The target is a DUF1330 domain-containing protein from Pseudomonadota: MKGYWIILGSAVTDTEAQQEYGRLWGPIAEQYGAKLKVLDPAALVESHTSTRALAVEFDSYAQAKACYADPAYAEAKAMALRAYRREVLIIEGDLG

The starting binder is a nanobody, numbered sequentially along its chain: EVQLVESGGGLVQPGGSLRLSCAASGFTFEYYGMSWVRQAPGKGLEWIGVIWFDEDILYNPSLKSLVTISRDNSKNTLYLQMNSLRAEDTATYYCARDLLYSSSTGRITSGIWGQGTTVTVSS

Predicted structure:
Amino acid sequence: MKGYWIILGSAVTDTEAQQEYGRLWGPIAEQYGAKLKVLDPAALVESHTSTRALAVEFDSYAQAKACYADPAYAEAKAMALRAYRREVLIIEGDLG
Amino acid sequence: EVQLVESGGGLVQPGGSLRLSCAASGFTFEYYGMSWVRQAPGKGLEWIGVIWFDEDILYNPSLKSLVTISRDNSKNTLYLQMNSLRAEDTATYYCARDLLYSSSTGRITSGIWGQGTTVTVSS
Repeated sequence: MKGYWIILGSAVTDTEAQQEYGRLWGPIAEQYGAKLKVLDPAALVESHTSTRALAVEFDSYAQAKACYADPAYAEAKAMALRAYRREVLIIEGDLG
Repeated sequence: EVQLVESGGGLVQPGGSLRLSCAASGFTFEYYGMSWVRQAPGKGLEWIGVIWFDEDILYNPSLKSLVTISRDNSKNTLYLQMNSLRAEDTATYYCARDLLYSSSTGRITSGIWGQGTTVTVSS
């Protein structure tokens, strides 16, 4: 069973923070085998504040949770939260 | 070891088009955002844009209509398509990984850089 981060996010308002997130994320994604799953732009049907949705796929739910809890990700998370607003949930399943 | 090698530069007439390539090796290309930067003779660095690992793209607003950034993760290659080239587009073009750009100051810092490929736009 795969694990997923489902991320709903606003538009980026701090592009330097977004760039730093990308720099920190690369090695973390490599370590956990985290793969971005590009969603249909129309998948976000309605939202008060979010303009985009992303899915990140992991080999297991345990790996998805472990990545989010990793101290290395805490630093990257701080940059993401400076770059835009987001809501993140972690789920188990095969989204296909 | 991380390596970035640009190619595709050369002499082109005004109004012409050119496609630059950046071959990446030594890292898992698909996990990283990649940037293009250029430097005209005697001038500072000019940020062109970045393409993220989800293929989202941010362009320098002043160049957005002139360039298209793309990537092919299966070939570990970053591309820059330039159209309607002008003499002012004469520059050395670099690709970079993990580049930091400040829109408020115009500064470009950090990054792992290629050696560049030179584009000359001349009659």

All structures and binding outcomes here are computed predictions; none has been measured.

## Mutant 1: F53Y and S102K

In the starting binder, our first incumbent, F53 of CDR2 rests against target W25, and S102 of CDR3 hydrogen-bonds to target E16. Together, F53Y and S102K are predicted to disfavor binding. No reliable pose emerges, so contacts cannot explain the loss, and neither mutation can be blamed individually.

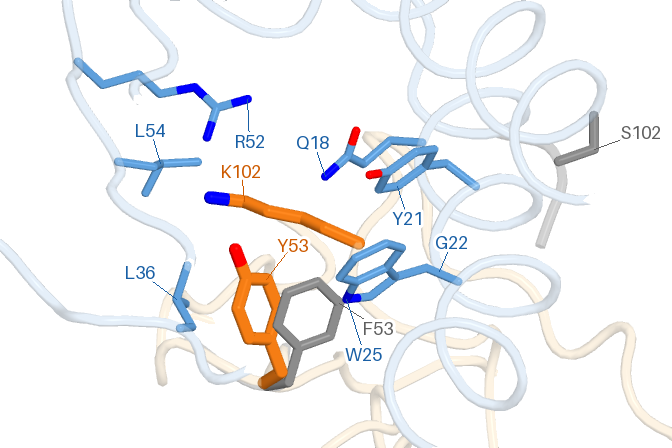
F53Y and S102K overlaid on the incumbent's pose near target Y21, W25 and L36, with old side chains gray, new ones orange and target residues blue. Only one of the repeated predictions is pictured each time, with dashes for its possible hydrogen bonds; the text follows the consensus of the predictions, so the two can differ.

## Mutant 2: D98Q

Binder D98, in CDR3, lies against target R23. For the D98Q variant, predicted affinity falls relative to the incumbent. The mutant cannot be placed with confidence, but removing a negative charge beside an arginine is one possible cost.

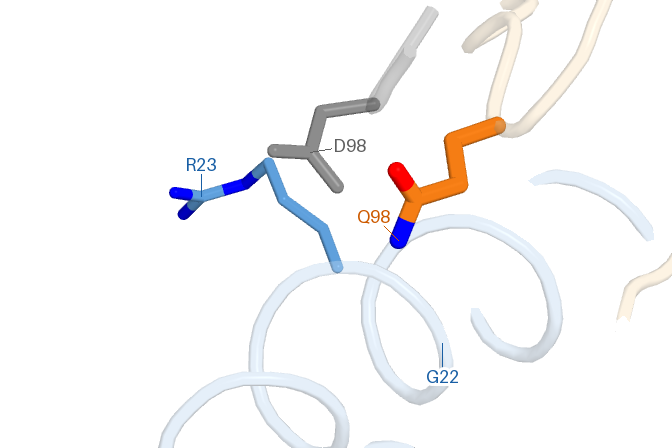
D98Q beside target G22 and R23.

## Mutant 3: F53W

Binder F53 touches target W25. With the incumbent as the baseline, F53W raises predicted affinity, and this mutant becomes the incumbent. The tryptophan keeps the W25 contact and reaches target L36 and V56, while binder Y31 gains a hydrogen bond to the backbone of target A34. The larger ring probably covers this hydrophobic patch between helix and strands more fully.

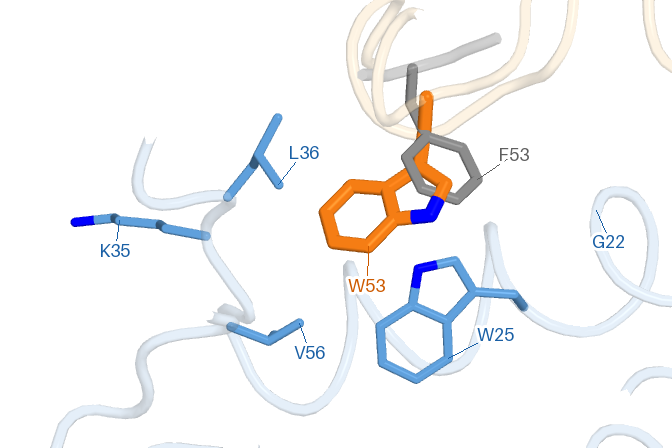
F53W with target W25, K35, L36 and V56.

## Mutant 4: L100D and Y101W

In CDR3, binder L100 leans on target Q19, and the backbone of binder Y101 hydrogen-bonds to the same residue. L100D with Y101W is expected to make the binder far inferior to the incumbent. There is no dependable pose to inspect, and this pair alone cannot tell us which mutation matters.

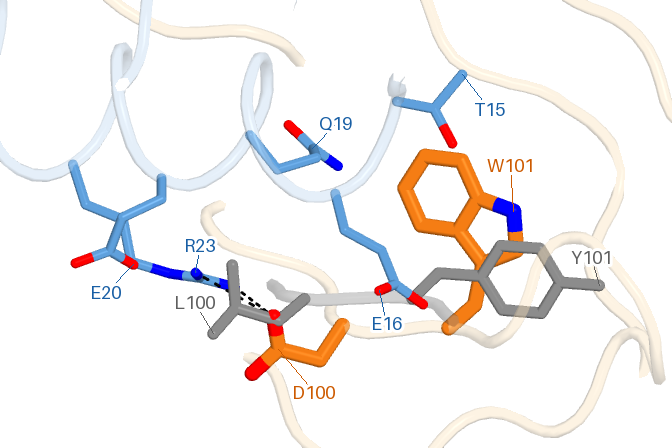
L100D and Y101W near target E16, Q19, E20 and R23.

## Mutant 5: Y101E

Y101E changes only the binder residue whose backbone bonds to target Q19. Predicted target engagement is greatly reduced, and the binding geometry is unresolved. One plausible reason is that glutamate brings negative charge toward a target helix already carrying E16 and E20.

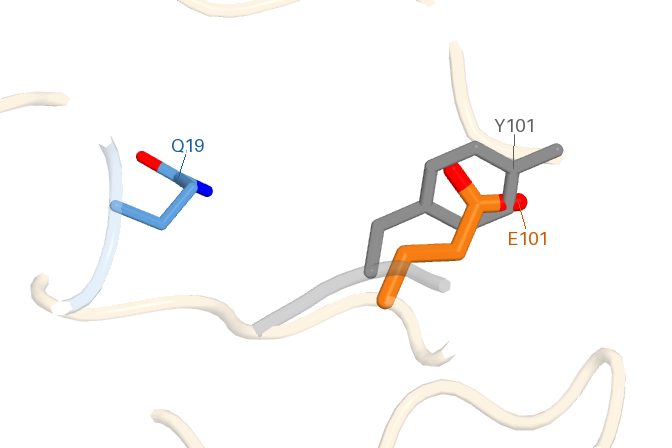
Y101E beside target Q19.

## Mutant 6: L100N

Binder L100 contacts target Q19, and L100N substitutes a polar side chain of similar size. The mutation strongly disfavors binding in the prediction. Asparagine only grazes target Q19 and R23. Leucine likely fits better against the nonpolar stems of these long polar side chains.

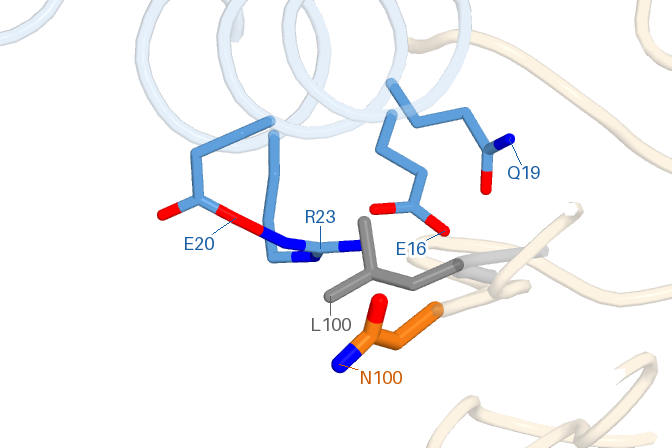
L100N with target E16, Q19, E20 and R23.

## Mutant 7: E55L

Binder E55, in CDR2, has no consistent contact with the target. For the E55L variant, predicted affinity rises, so the incumbent now carries F53W and E55L. The leucine settles against target L36, apparently extending the hydrophobic contact made by binder W53.

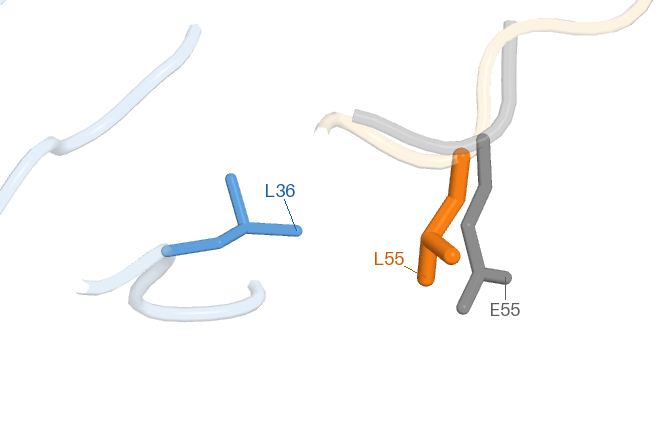
E55L beside target L36.

## Mutant 8: D98Q

D98Q returns in the updated binder, where D98 still adjoins target R23. Against this baseline, it sharply lowers predicted affinity. Glutamine touches R23 and hydrogen-bonds to its backbone, but binder Y32 loses contact with target P27. The longer side chain may displace its neighbors: an added hydrogen bond need not improve the interface as a whole.

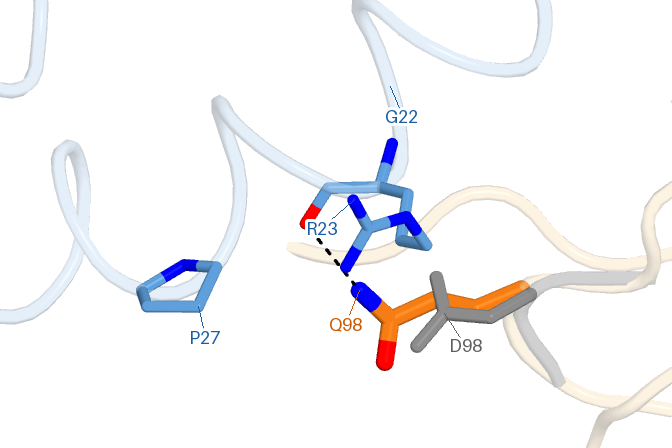
D98Q with target G22, R23 and P27.

## Mutant 9: W53F

In the incumbent, binder W53 spans target W25, K35, L36 and V56. W53F makes the binder far inferior in modelled binding. Phenylalanine meets target Y21 and W25 but gives up the rest, and binder Y31 trades contact with target G26 for A34. As with mutant 3, reaching across to L36 and V56 seems to matter.

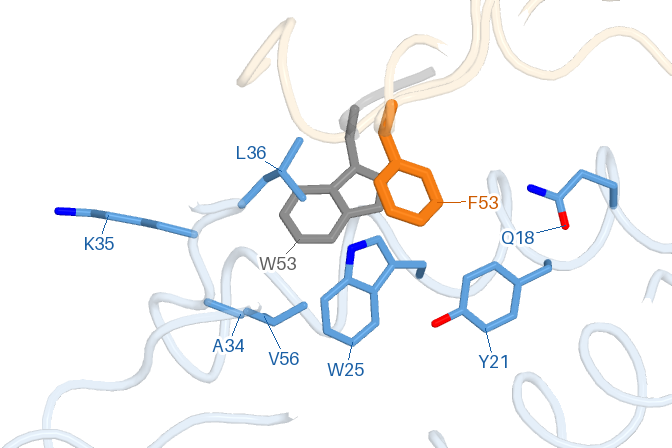
W53F among target Y21, W25, K35, L36 and V56.

## Mutant 10: W53F and L99A

Here W53F, at the patch around target W25 and L36, is paired with L99A in CDR3, where binder L99 only brushes target Q19. Predicted target engagement is reduced relative to the incumbent.

Binder F53 again meets target Y21 and W25, and A99 stays marginal. Binder L55 loses target L36, while gains include binder L100 touching target R23 and the backbone of binder S103 bonding to target E16. The loss is milder than with W53F alone, so L99A may compensate partly by letting CDR3 resettle.

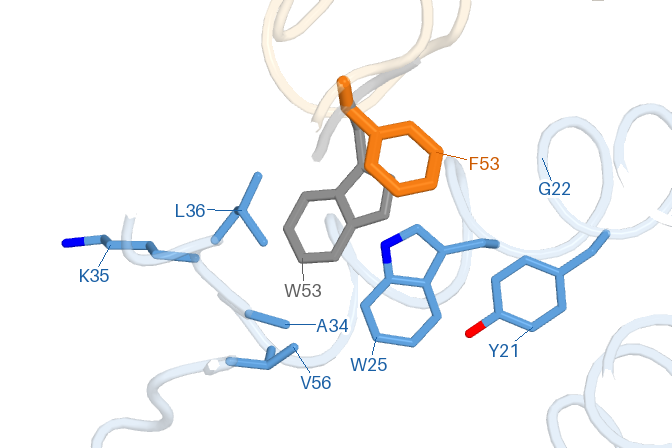
W53F in the double mutant, with target Y21, W25, L36 and V56.

## Mutant 11: Y31R

Binder Y31, in CDR1, lies along target G26, A29 and E30 and hydrogen-bonds to the backbone of target A34. Y31R is predicted to disfavor binding heavily. Arginine keeps most of these contacts, adding target G33 and a bond to the E30 backbone. However, it leaves G26, and binder T28 loses a hydrogen bond to E30. A flat ring probably suits this helix end better than a flexible, charged chain.

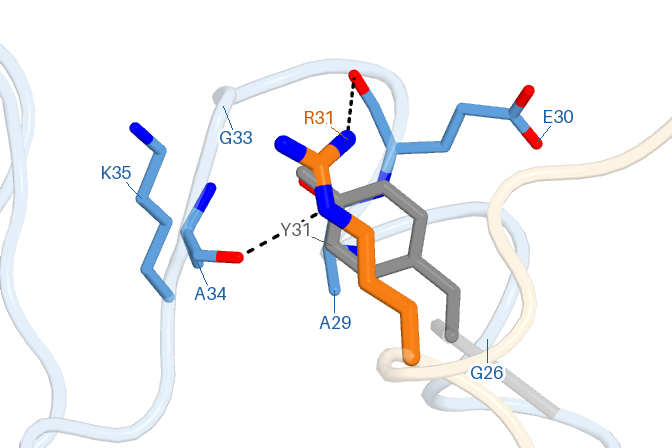
Y31R with target G26, A29, E30, G33 and A34.

## Mutant 12: Y101A

Binder Y101 holds target Q19 through its backbone. For the Y101A variant, computed affinity falls. Alanine preserves that hydrogen bond, so the contacts do not explain the result. The tyrosine ring might help shape CDR3.

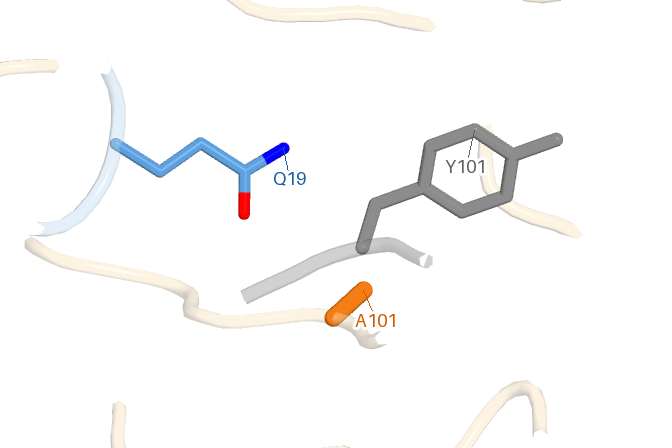
Y101A beside target Q19.

## Mutant 13: W53V

W53V puts a small, branched side chain where the binder's tryptophan covers target W25, K35, L36 and V56. It lowers predicted affinity far below the incumbent's. Valine merely skims L36. Binder L55 also loses L36, and binder Y31 loses target G26 and its bond to A34. Hydrophobicity without reach appears insufficient here.

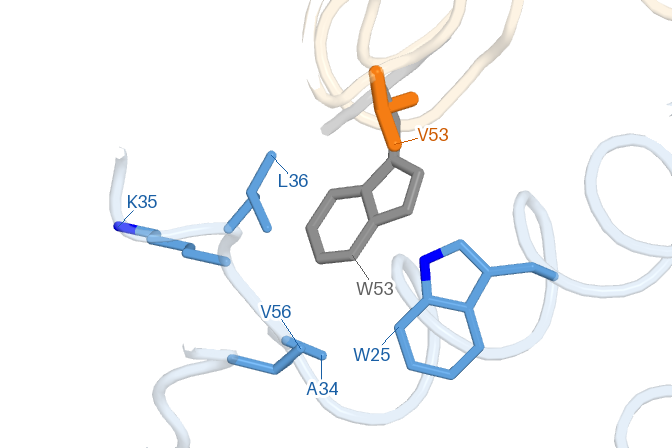
W53V with target W25, A34, K35, L36 and V56.

## Mutant 14: S103T

Binder S103, in CDR3, makes only glancing contact with target T15 and E16. In predicted binding, S103T is about on par with the incumbent, which stays in place. Threonine is just as peripheral, so its extra methyl group presumably has little to gain or disturb.

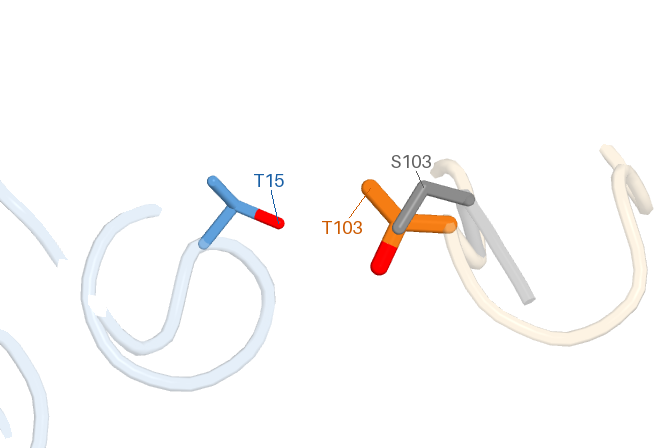
S103T near target T15.

## Mutant 15: W52G and D98S

Binder W52, in CDR2, sits against target Q18, Q19 and G22, while binder D98 touches target R23. With W52G and D98S, predicted target engagement is greatly improved, and both join F53W and E55L in the incumbent.

Glycine makes no lasting contact, and serine still touches R23. Binder Y31 now lies against target G33, A34 and K35, giving up G26 and its hydrogen bond to A34. Removing bulk may let the binder seat more comfortably, but neither mutation is tested alone, so the credit belongs to the pair.

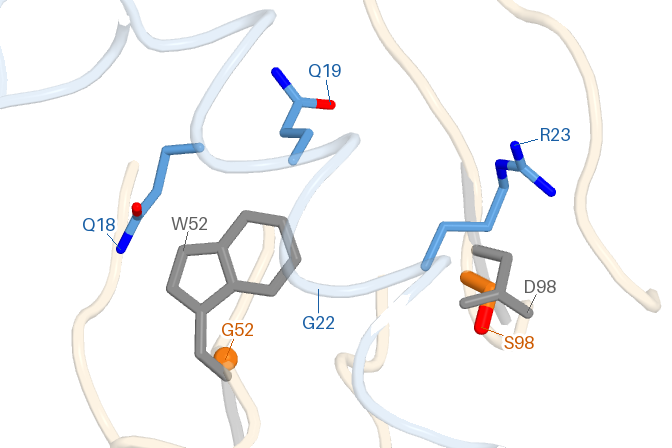
W52G and D98S with target Q18, Q19, G22 and R23.

## Mutant 16: S102D

Binder S102 hydrogen-bonds to target E16. S102D strongly disfavors modelled binding. Aspartate places a negative charge close to E16, probably turning an attraction into a repulsion. Hydrogen bonds from binder T28 to target E30 and from binder D54 to target Q18 also disappear.

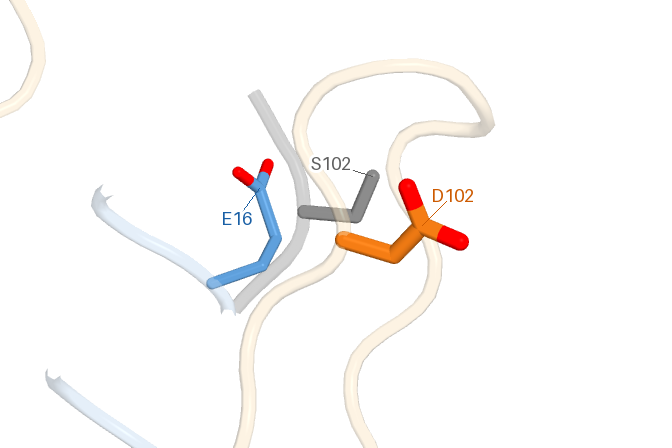
S102D beside target E16.

## Mutant 17: L100R

Binder L100 now rests on target Q19 and R23. For the L100R variant, predicted affinity falls. Arginine forms a salt bridge with target E20 but also lies against the positively charged R23. Although the backbone of binder S103 gains a bond to target E16, binder Y101 loses its bond to Q19, S98 its contact with R23, and T28 its bond to target E30. Repulsion and lost contacts seem to outweigh the salt bridge.

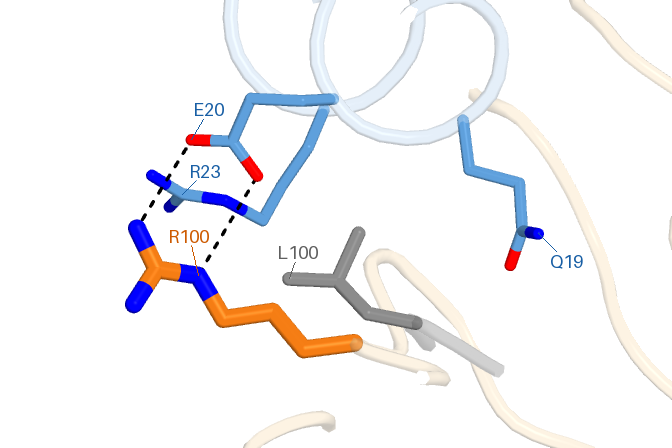
L100R with target Q19, E20 and R23.

## Mutant 18: S102P

S102P replaces the binder serine that bonds to target E16. With the incumbent as the baseline, it lowers predicted affinity steeply. Proline has no stable target contact. Binder Y31 and Y101 gain interactions, but Y32, W53 and D54 lose contacts with target E30, Y21 and Q18, respectively. The missing hydroxyl and a more constrained backbone may both contribute.

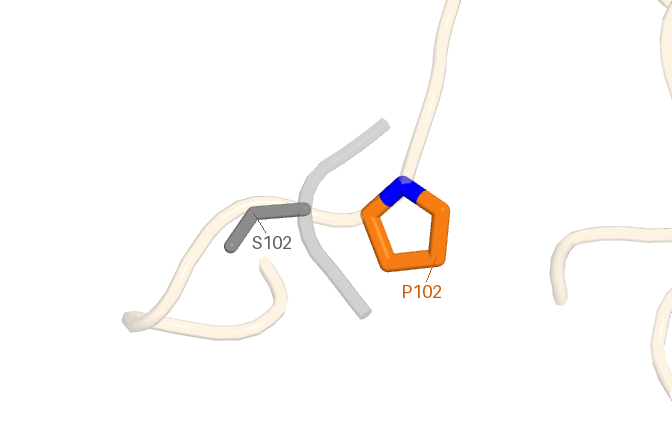
S102P with the incumbent overlaid on the mutant's pose, and no target residue near enough to draw.

## What this target wants

The best design is mutant 15, carrying W52G, F53W, E55L and D98S: EVQLVESGGGLVQPGGSLRLSCAASGFTFEYYGMSWVRQAPGKGLEWIGVIGWDLDILYNPSLKSLVTISRDNSKNTLYLQMNSLRAEDTATYYCARSLLYSSSTGRITSGIWGQGTTVTVSS

It is predicted to bind far better than the starting nanobody, and its interface is modelled with confidence.

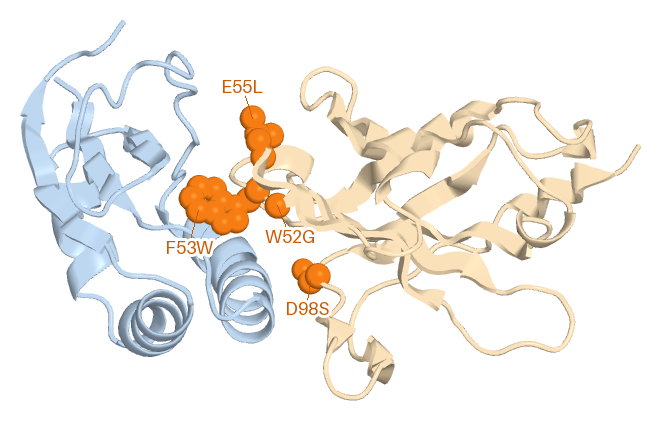
The final complex, with the target pale blue, the binder pale orange and side chains that differ from the start as orange spheres.

The predictions favor hydrophobic coverage of target Y21, W25, L36 and V56 by CDR2. Tryptophan at binder position 53 outperforms phenylalanine and valine, and leucine at 55 adds contact with L36. Between them, binder D54, never varied, hydrogen-bonds to target Q18 and forms a salt bridge with target R52. Glycine at 52 and serine at 98 are favored as a pair, whereas glutamine at 98 is disfavored in both backgrounds tried.

In CDR1, tyrosine is preferred to arginine at 31, with binder T28 and Y32 hydrogen-bonding to target E30. In CDR3, the predictions favor nonpolar leucine at 100 against target Q19 and R23, tyrosine at 101, and a small, neutral hydrogen-bond donor, serine, at 102 facing target E16. Position 103 accepts serine or threonine. They weigh against polar or charged residues at 100, acids at 101 or 102, alanine at 101 and proline at 102.